The target is thiamine diphosphokinase from an unclassified Wolbachia.

Target sequence: MPSIVTGITGGAIDHILQNINIFLSTGSIFYTPSPPMVGYTLQKGITHFFSLPKNTKISLLGIPRAQISTKGLKWELHLSNLAFPGKNSCFNRSLGNKVSVEVHSGICLAMIYLETVDDAARHHVRQVKK

Starting nanobody binder, numbered sequentially along its chain: QVQLQESGGGLVQAGGSLRLSCAASGNISNIVQMGWYRQAPGKERELVASITISGYTNYADSVKGRFTISRDNAKNTVYLQMNSLKPEDTAVYYCAAMEVTVNPSRGEFSLEIKYWGQGTQVTVSS

Predicted complex (target, then binder):
Amino acid sequence: MPSIVTGITGGAIDHILQNINIFLSTGSIFYTPSPPMVGYTLQKGITHFFSLPKNTKISLLGIPRAQISTKGLKWELHLSNLAFPGKNSCFNRSLGNKVSVEVHSGICLAMIYLETVDDAARHHVRQVKK
Amino acid sequence: QVQLQESGGGLVQAGGSLRLSCAASGNISNIVQMGWYRQAPGKERELVASITISGYTNYADSVKGRFTISRDNAKNTVYLQMNSLKPEDTAVYYCAAMEVTVNPSRGEFSLEIKYWGQGTQVTVSS
């Protein structure tokens, strides 16, 4: 289980971009405080599975590029080309089933937002009551 | 494995104060958020307050201005200061911890409240 790296935010945007670049190259899990979010790098060659509460906000970015396919998201991607600069999948939502992301080529950054997870955890607690 | 130990509950008169504590022990390196949930008789368990490892807080509307969540990172302990207590705050209060779990070789990522305390009763009399 890789360690979660903190403290990547603050200061100028160029420093933030360079920190993200470093994390993408090392495969580290990183955390940002505002909004609270966990970053996770998706490599090609496997299908990635996410166990997330329903309605978790997740963004998927190709950096510099990725081609991906998804299942379990509100706005699905099918052999979609993501790029920075270019088009990406921002503020997508999990549907409550296992999310899969297949990376066909390149590197994809997943950004999973905790403030959305607070809302999803609240909904999960209510379902358990029944 | 993570264990959560709550303390500080009890009986208090309306308008009074209580301070709940939740100490986290075990392998806490992947806990990204802790919080307090409460469940009153006949009601669903609801979020009261949460705090991230960096101190970002969130509160239920019903407790804003009266409750304060804080964290002592050195002790891995979260506190809920409850002021101006009302009879409707009567509930069992549960500490919860949210964990990130990653298995890179299988491409598996999990973000969930994985650990719950046993609960501590708070009773506010009129």

However plausible they seem, all structures and binding effects described here are computed predictions, not measurements.

In trial 1, is I53Y/S54T/Y56R/V102S a gain or a loss for binding against the starting design?

Prediction: Seemingly a loss. In the binder's CDR2, Tyr53 keeps isoleucine's contact with target Tyr31 and also reaches target Leu114 and the Thr32 backbone, while Arg56 stays against target Pro36. But the pose shifts, Thr54 leaves target Tyr31 for Pro33, and binder positions 52 and 54 stop hydrogen bonding to that tyrosine. In CDR3, the small, polar Ser102 only grazes target Ile29 and Tyr40, where valine rested. These losses may outweigh the additions. The starting design remains the incumbent, the best so far.

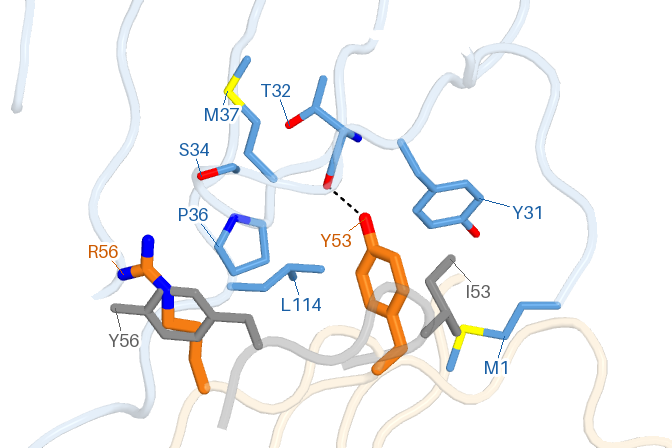
I53Y and Y56R, with old side chains in gray, new ones in orange and target residues, including Tyr31, Thr32, Pro36 and Leu114, in blue. Each close-up shows one of several predicted models, with close polar atoms joined by dashes; only those that persist from model to model count as bonds in the text.

If trial 2 introduces Y56R/G107S/L111P, does binding go down?

Prediction: Yes, it drops sharply, and the incumbent stays. The variant cannot be placed reliably, so its contacts are unknown. In the incumbent, Tyr56 touches target Pro36, while Gly107 and Leu111 pair backbone to backbone with target Phe49 and Ser51. Proline lacks an amide hydrogen and could disrupt such strand pairing, though its effect is not isolated here.

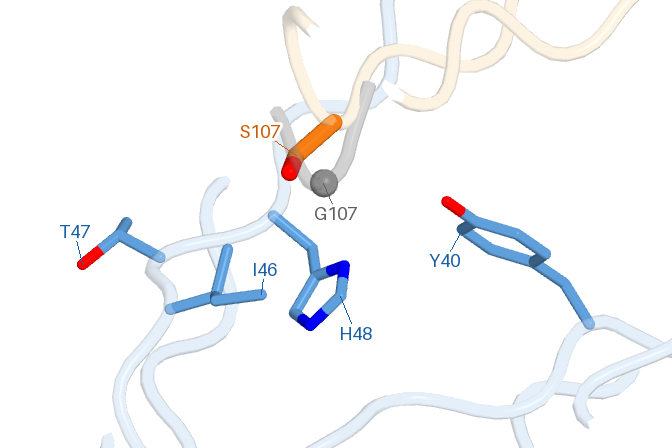
G107S beside target Tyr40, Ile46, Thr47 and His48.

With Y56V/P104D/F109M in trial 3, is binding tightened or loosened?

Prediction: Greatly loosened, by the look of it, so nothing is kept. No trustworthy pose emerges. The substitutions alter the binder's partners for target Pro36 and Pro2, and remove the Phe109 ring from among target Val38, Tyr40, Phe50, Leu52 and Ile112. Flexible methionine may fill that hydrophobic pocket less well, but any of the changes could contribute.

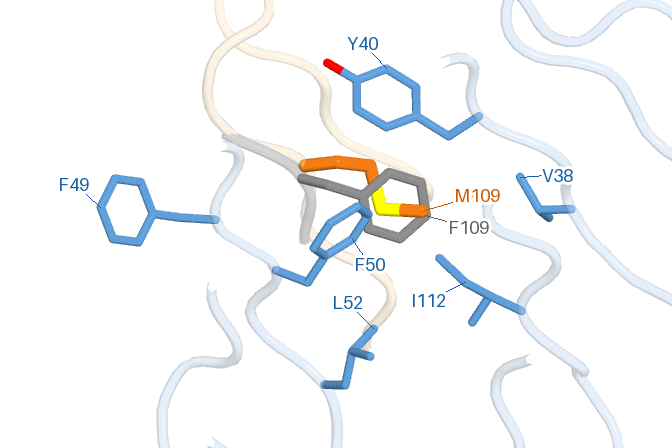
F109M among target Val38, Tyr40, Phe50, Leu52 and Ile112.

How would you describe the impact of V102R/F109S/I113L on binding in trial 4?

Prediction: Strongly negative, most likely, and the incumbent stands. The new pose is too uncertain to read. Judging from the old one, serine would leave the pocket of binder Phe109 largely empty, and arginine would bring a charge to target Ile29 and Tyr40. Swapping isoleucine for leucine beside target Ala121 is chemically milder, though the effects cannot be separated.

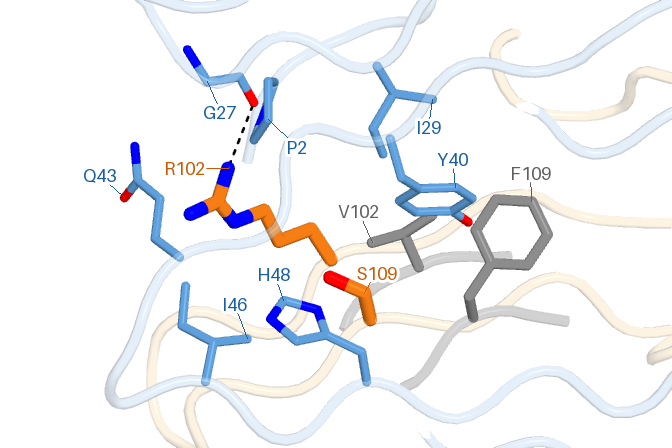
F109S and V102R with target Pro2, Ile29, Tyr40, Ile46 and His48.

Is G55S, in trial 5, a gain or a loss for binding, in your view?

Prediction: Seemingly a gain. Neither glycine nor serine at this CDR2 position touches the target consistently, so the contacts do not explain the result. Serine permits fewer backbone conformations and might steady the loop. G55S is carried forward in the new incumbent.

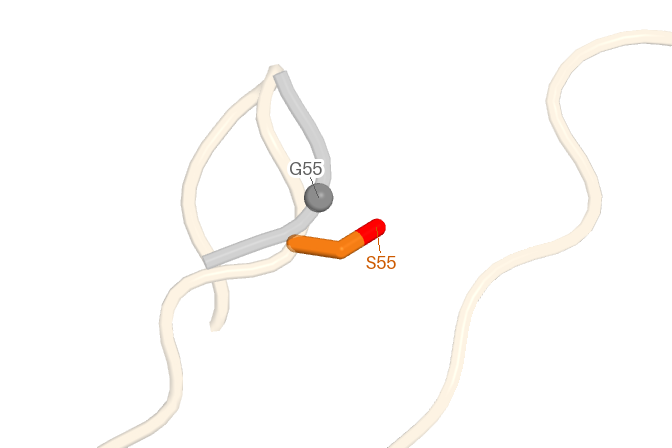
G55S, with no target residue near enough to be drawn.

So if trial 6 adds Q33M/G107N/S110V/I113Y, does binding go down?

Prediction: No, it goes up. Binder Asn107 preserves the backbone bond to target Phe49 and adds contact with target Ile46. Val110 settles against target Ser51, which serine only brushed, and its branched side chain may suit a strand. Binder Met33, like the glutamine before it, only skims the target, and position 113 has no lasting contact before or after. As the pose shifts, binder Glu108 engages target Phe49 and Ser51, and Thr101 takes over from Val102 at target Met1. The substitutions share the credit, and all join the incumbent.

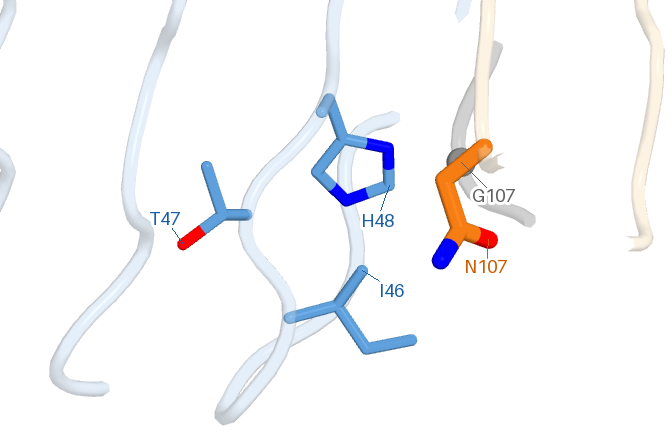
G107N beside target Ile46, Thr47 and His48.

Does V110Y tighten or loosen binding in trial 7?

Prediction: It loosens it greatly, by the look of it. Binder Val110 lies against target Ser51, whereas Tyr110 meets target His124 in a different pose. The bulky ring may be hard to accommodate beside the paired strand. The incumbent keeps its valine.

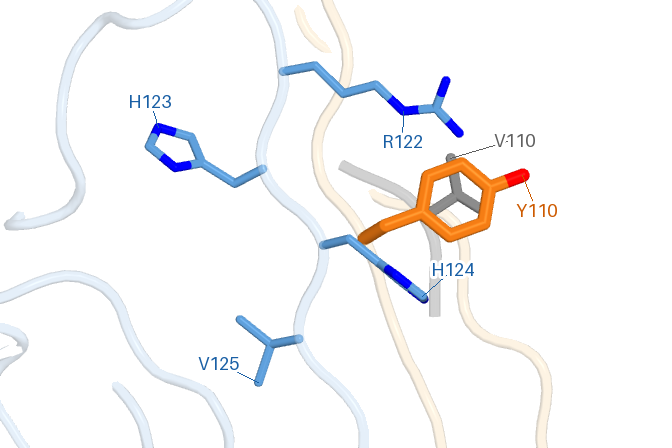
V110Y, with the old binder laid onto the new pose, near target Arg122, His123, His124 and Val125.

What impact does S54Y/N107I/L111V have on binding in trial 8?

Prediction: A very negative one, most likely. In a shifted pose, binder Tyr54 hydrogen bonds to target Thr6 instead of Tyr31. Binder positions 107 and 111 retain their backbone bonds, but Ile107 loses target Ile46, and the shorter Val111 keeps target Leu52 while losing Pro53 and Leu114. Backbone pairing alone appears insufficient without the surrounding side-chain fit. The incumbent is unchanged.

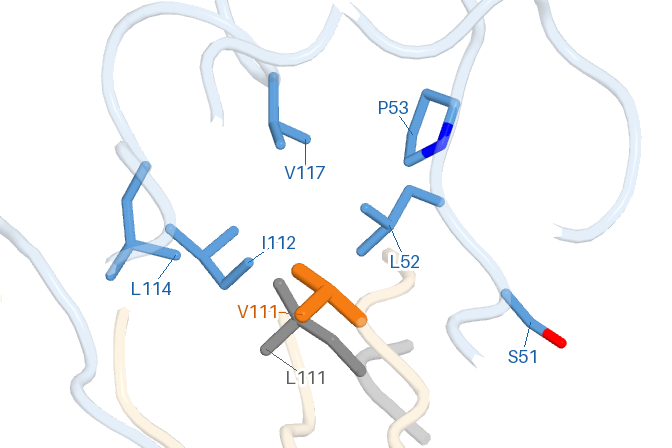
L111V with target Ser51, Leu52, Pro53 and Leu114.

Would you call T52I/S54A/L111W, in trial 9, a gain or a loss for binding?

Prediction: Seemingly a large loss, and it is set aside. There is no dependable pose to inspect. Isoleucine and alanine lack the hydroxyls that binder Thr52 and Ser54 offer to target Tyr31, and tryptophan may crowd the space that Leu111 fills beside target Leu52, Pro53 and Leu114. Either problem could matter.

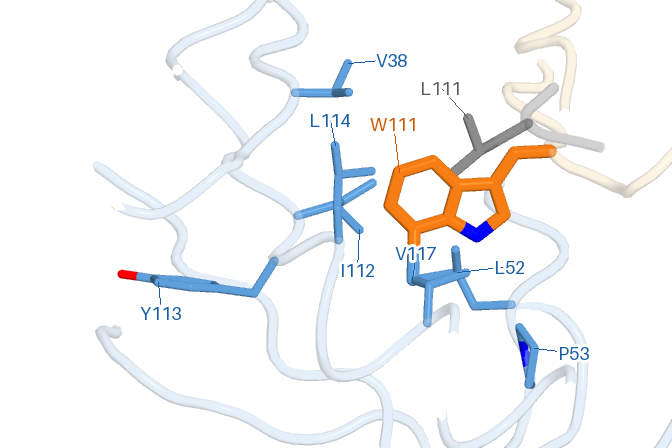
L111W among target Leu52, Pro53, Leu114 and Val117.

If M98L/P104K/R106T goes in for trial 10, does binding fall?

Prediction: No, it rises. Binder Leu98 rests on target Val117, where methionine only grazed target Leu114. Lys104 reaches target Pro2, while the incumbent's proline has no steady partner. Thr106, like arginine, hardly meets target Phe49. The added nonpolar contact may explain the gain, even though binder Phe109 slips away from target Val38. The whole set enters the incumbent.

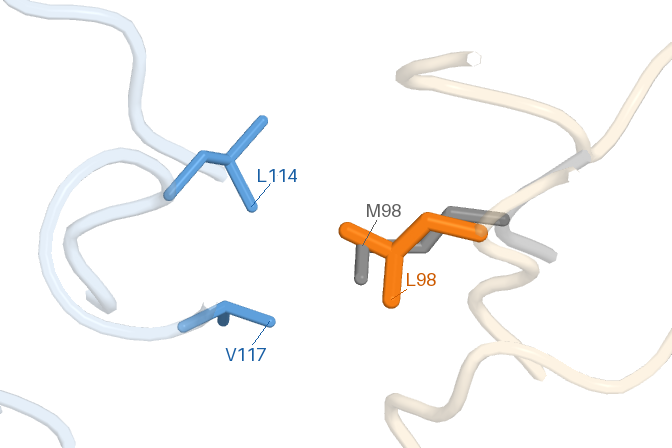
M98L beside target Leu114 and Val117.

With Y56N/V100Y/Y113K in trial 11, is the hold on the target tightened or loosened?

Prediction: Much loosened, it appears. Binder Asn56 turns to target Pro33, giving up tyrosine's contact with target Pro36 and hydrogen bond to Glu115. Tyr100 keeps target Ile29 but loses Ile4. The incumbent's Tyr113 now lies on target Val117 and hydrogen bonds to Asp118, and lysine does neither, despite its complementary charge. The shifted pose also parts binder Tyr37 and Leu98 from those residues, suggesting a poorer fit along the target's helical stretch. The incumbent stays.

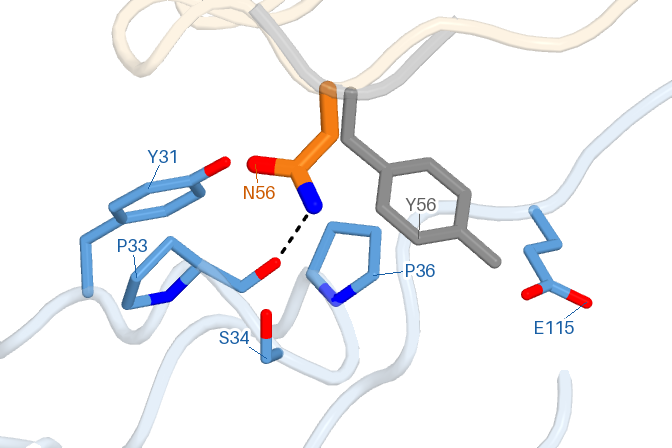
Y56N near target Pro33, Ser34, Pro36 and Glu115.

How would you describe the effect of F109G on binding in trial 12?

Prediction: Severely negative, most likely. Glycine keeps the backbone bond to target Phe49 but loses the one to Ser51, along with the ring's contacts with target Tyr40, Phe50, Leu52 and Ile112. New contacts elsewhere do not compensate. This lone substitution points to binder Phe109 as an anchor, consistent with the trials containing methionine or serine there. The incumbent retains it.

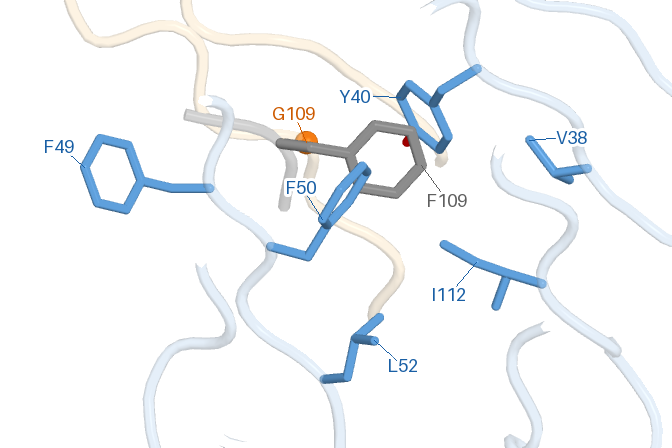
F109G among target Tyr40, Phe49, Phe50, Leu52 and Ile112.

In trial 13, is S54N a gain or a loss for binding?

Prediction: Seemingly a loss. Binder Asn54 still touches target Tyr31 and Pro33, but serine's hydrogen bond to Tyr31 is gone. Asparagine is also polar, so the site probably depends on the reach and placement of serine's small hydroxyl. That fits the earlier threonine and tyrosine variants, which also lose this bond. Ser54 stays in the incumbent.

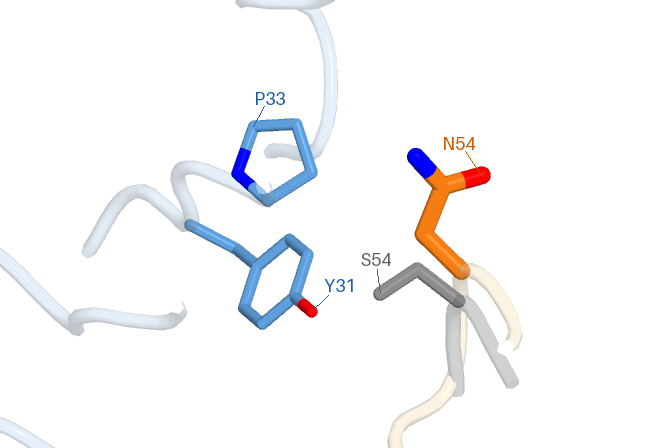
S54N beside target Tyr31 and Pro33.

So if trial 14 brings in S50W/S54Y/T101I, does binding go down?

Prediction: Yes, it drops steeply. Binder Trp50 keeps a hydrogen bond to target Asp118 and spreads over target Pro36 and Glu115. However, Tyr54 touches target Tyr31 without bonding to it, and Ile101 lets go of target Met1. The pose shifts, drawing binder Ile53 off target Tyr31 and binder Tyr56 off target Glu115. The larger rings may displace their neighbours, and the incumbent stands.

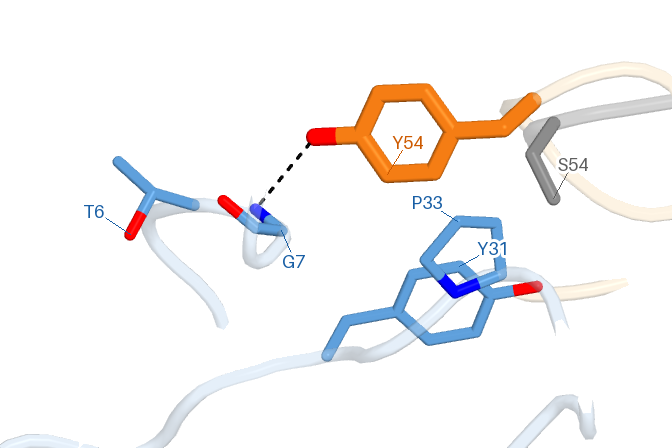
S54Y with target Thr6, Gly7, Tyr31 and Pro33.

With Y56F in trial 15, is binding tightened or loosened?

Prediction: Seemingly neither. Binder Phe56 still lies against target Pro36 and Glu115, losing only the hydrogen bond to the glutamate. The ring therefore appears to matter more here than the hydroxyl. The incumbent keeps Tyr56.

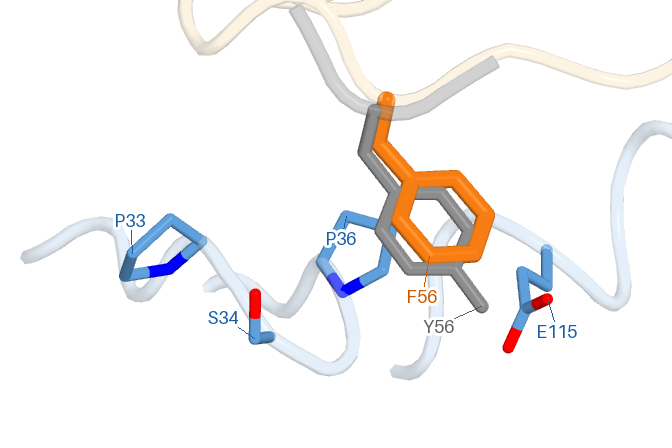
Y56F near target Pro33, Ser34, Pro36 and Glu115.

What is the impact of S54N/K104R/Y113F on binding in trial 16?

Prediction: Strongly negative, most likely. Binder Asn54 again lacks the hydrogen bond to target Tyr31. Arg104 trades contact with target Pro2 for a bond to the target's Gly27 backbone, and Phe113 stays on target Val117 but cannot bond to Asp118. The drop exceeds that for S54N alone, suggesting that one or both companions add a cost. The incumbent is retained.

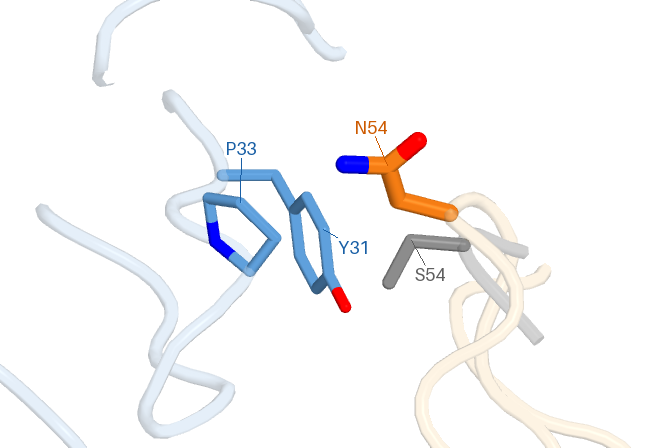
S54N with target Tyr31 and Pro33.

Which design is best overall?

Prediction: The incumbent from trial 10, which carries Q33M/G55S/M98L/P104K/R106T/G107N/S110V/I113Y. It is expected to bind far better than the starting design, and its interface is modelled with confidence.

Final sequence: QVQLQESGGGLVQAGGSLRLSCAASGNISNIVMMGWYRQAPGKERELVASITISSYTNYADSVKGRFTISRDNAKNTVYLQMNSLKPEDTAVYYCAALEVTVNKSTNEFVLEYKYWGQGTQVTVSS

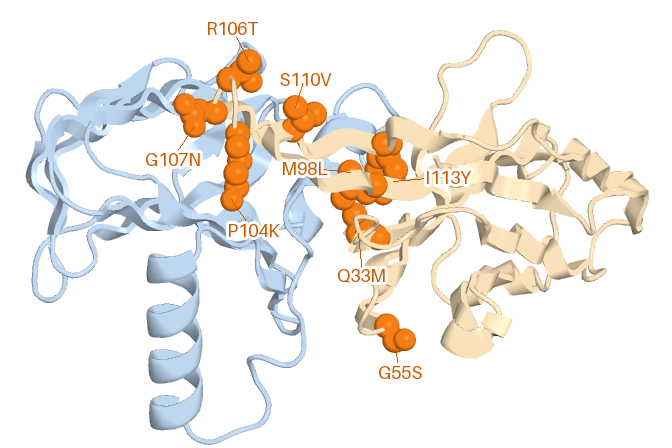
The whole final complex, with the target in pale blue, the binder in pale orange and side chains that differ from the start as orange spheres.

What does this target want from a binder?

The predictions favor a CDR3 that pairs with the target's Phe49 to Ser51 strand through the backbone of binder positions 107, 109 and 111. Binder Phe109 should fill the pocket of target Tyr40, Phe50, Leu52 and Ile112, flanked by a compact valine at 110 and a leucine at 111 that reaches target Leu114. Binder Asn107, Leu98 and Lys104 belong to favorable sets without being tested alone, while Ser55 helps with no steady contact.

In CDR2, they favor small hydroxyl side chains facing target Tyr31, namely Thr52 and, on firmer evidence, Ser54. At binder position 56, either tyrosine or phenylalanine serves against target Pro36. The best design also meets target Asp118 with binder Tyr37, Ser50 and Tyr113, and covers target Ile29 with binder Val100 and Val102.

The predictions argue most directly against removing the binder's ring at 109, placing tyrosine at 110 or replacing Ser54 with asparagine. Proline, valine or tryptophan at 111, and loss of the tyrosine at 113, also look risky, though these appear only alongside other substitutions.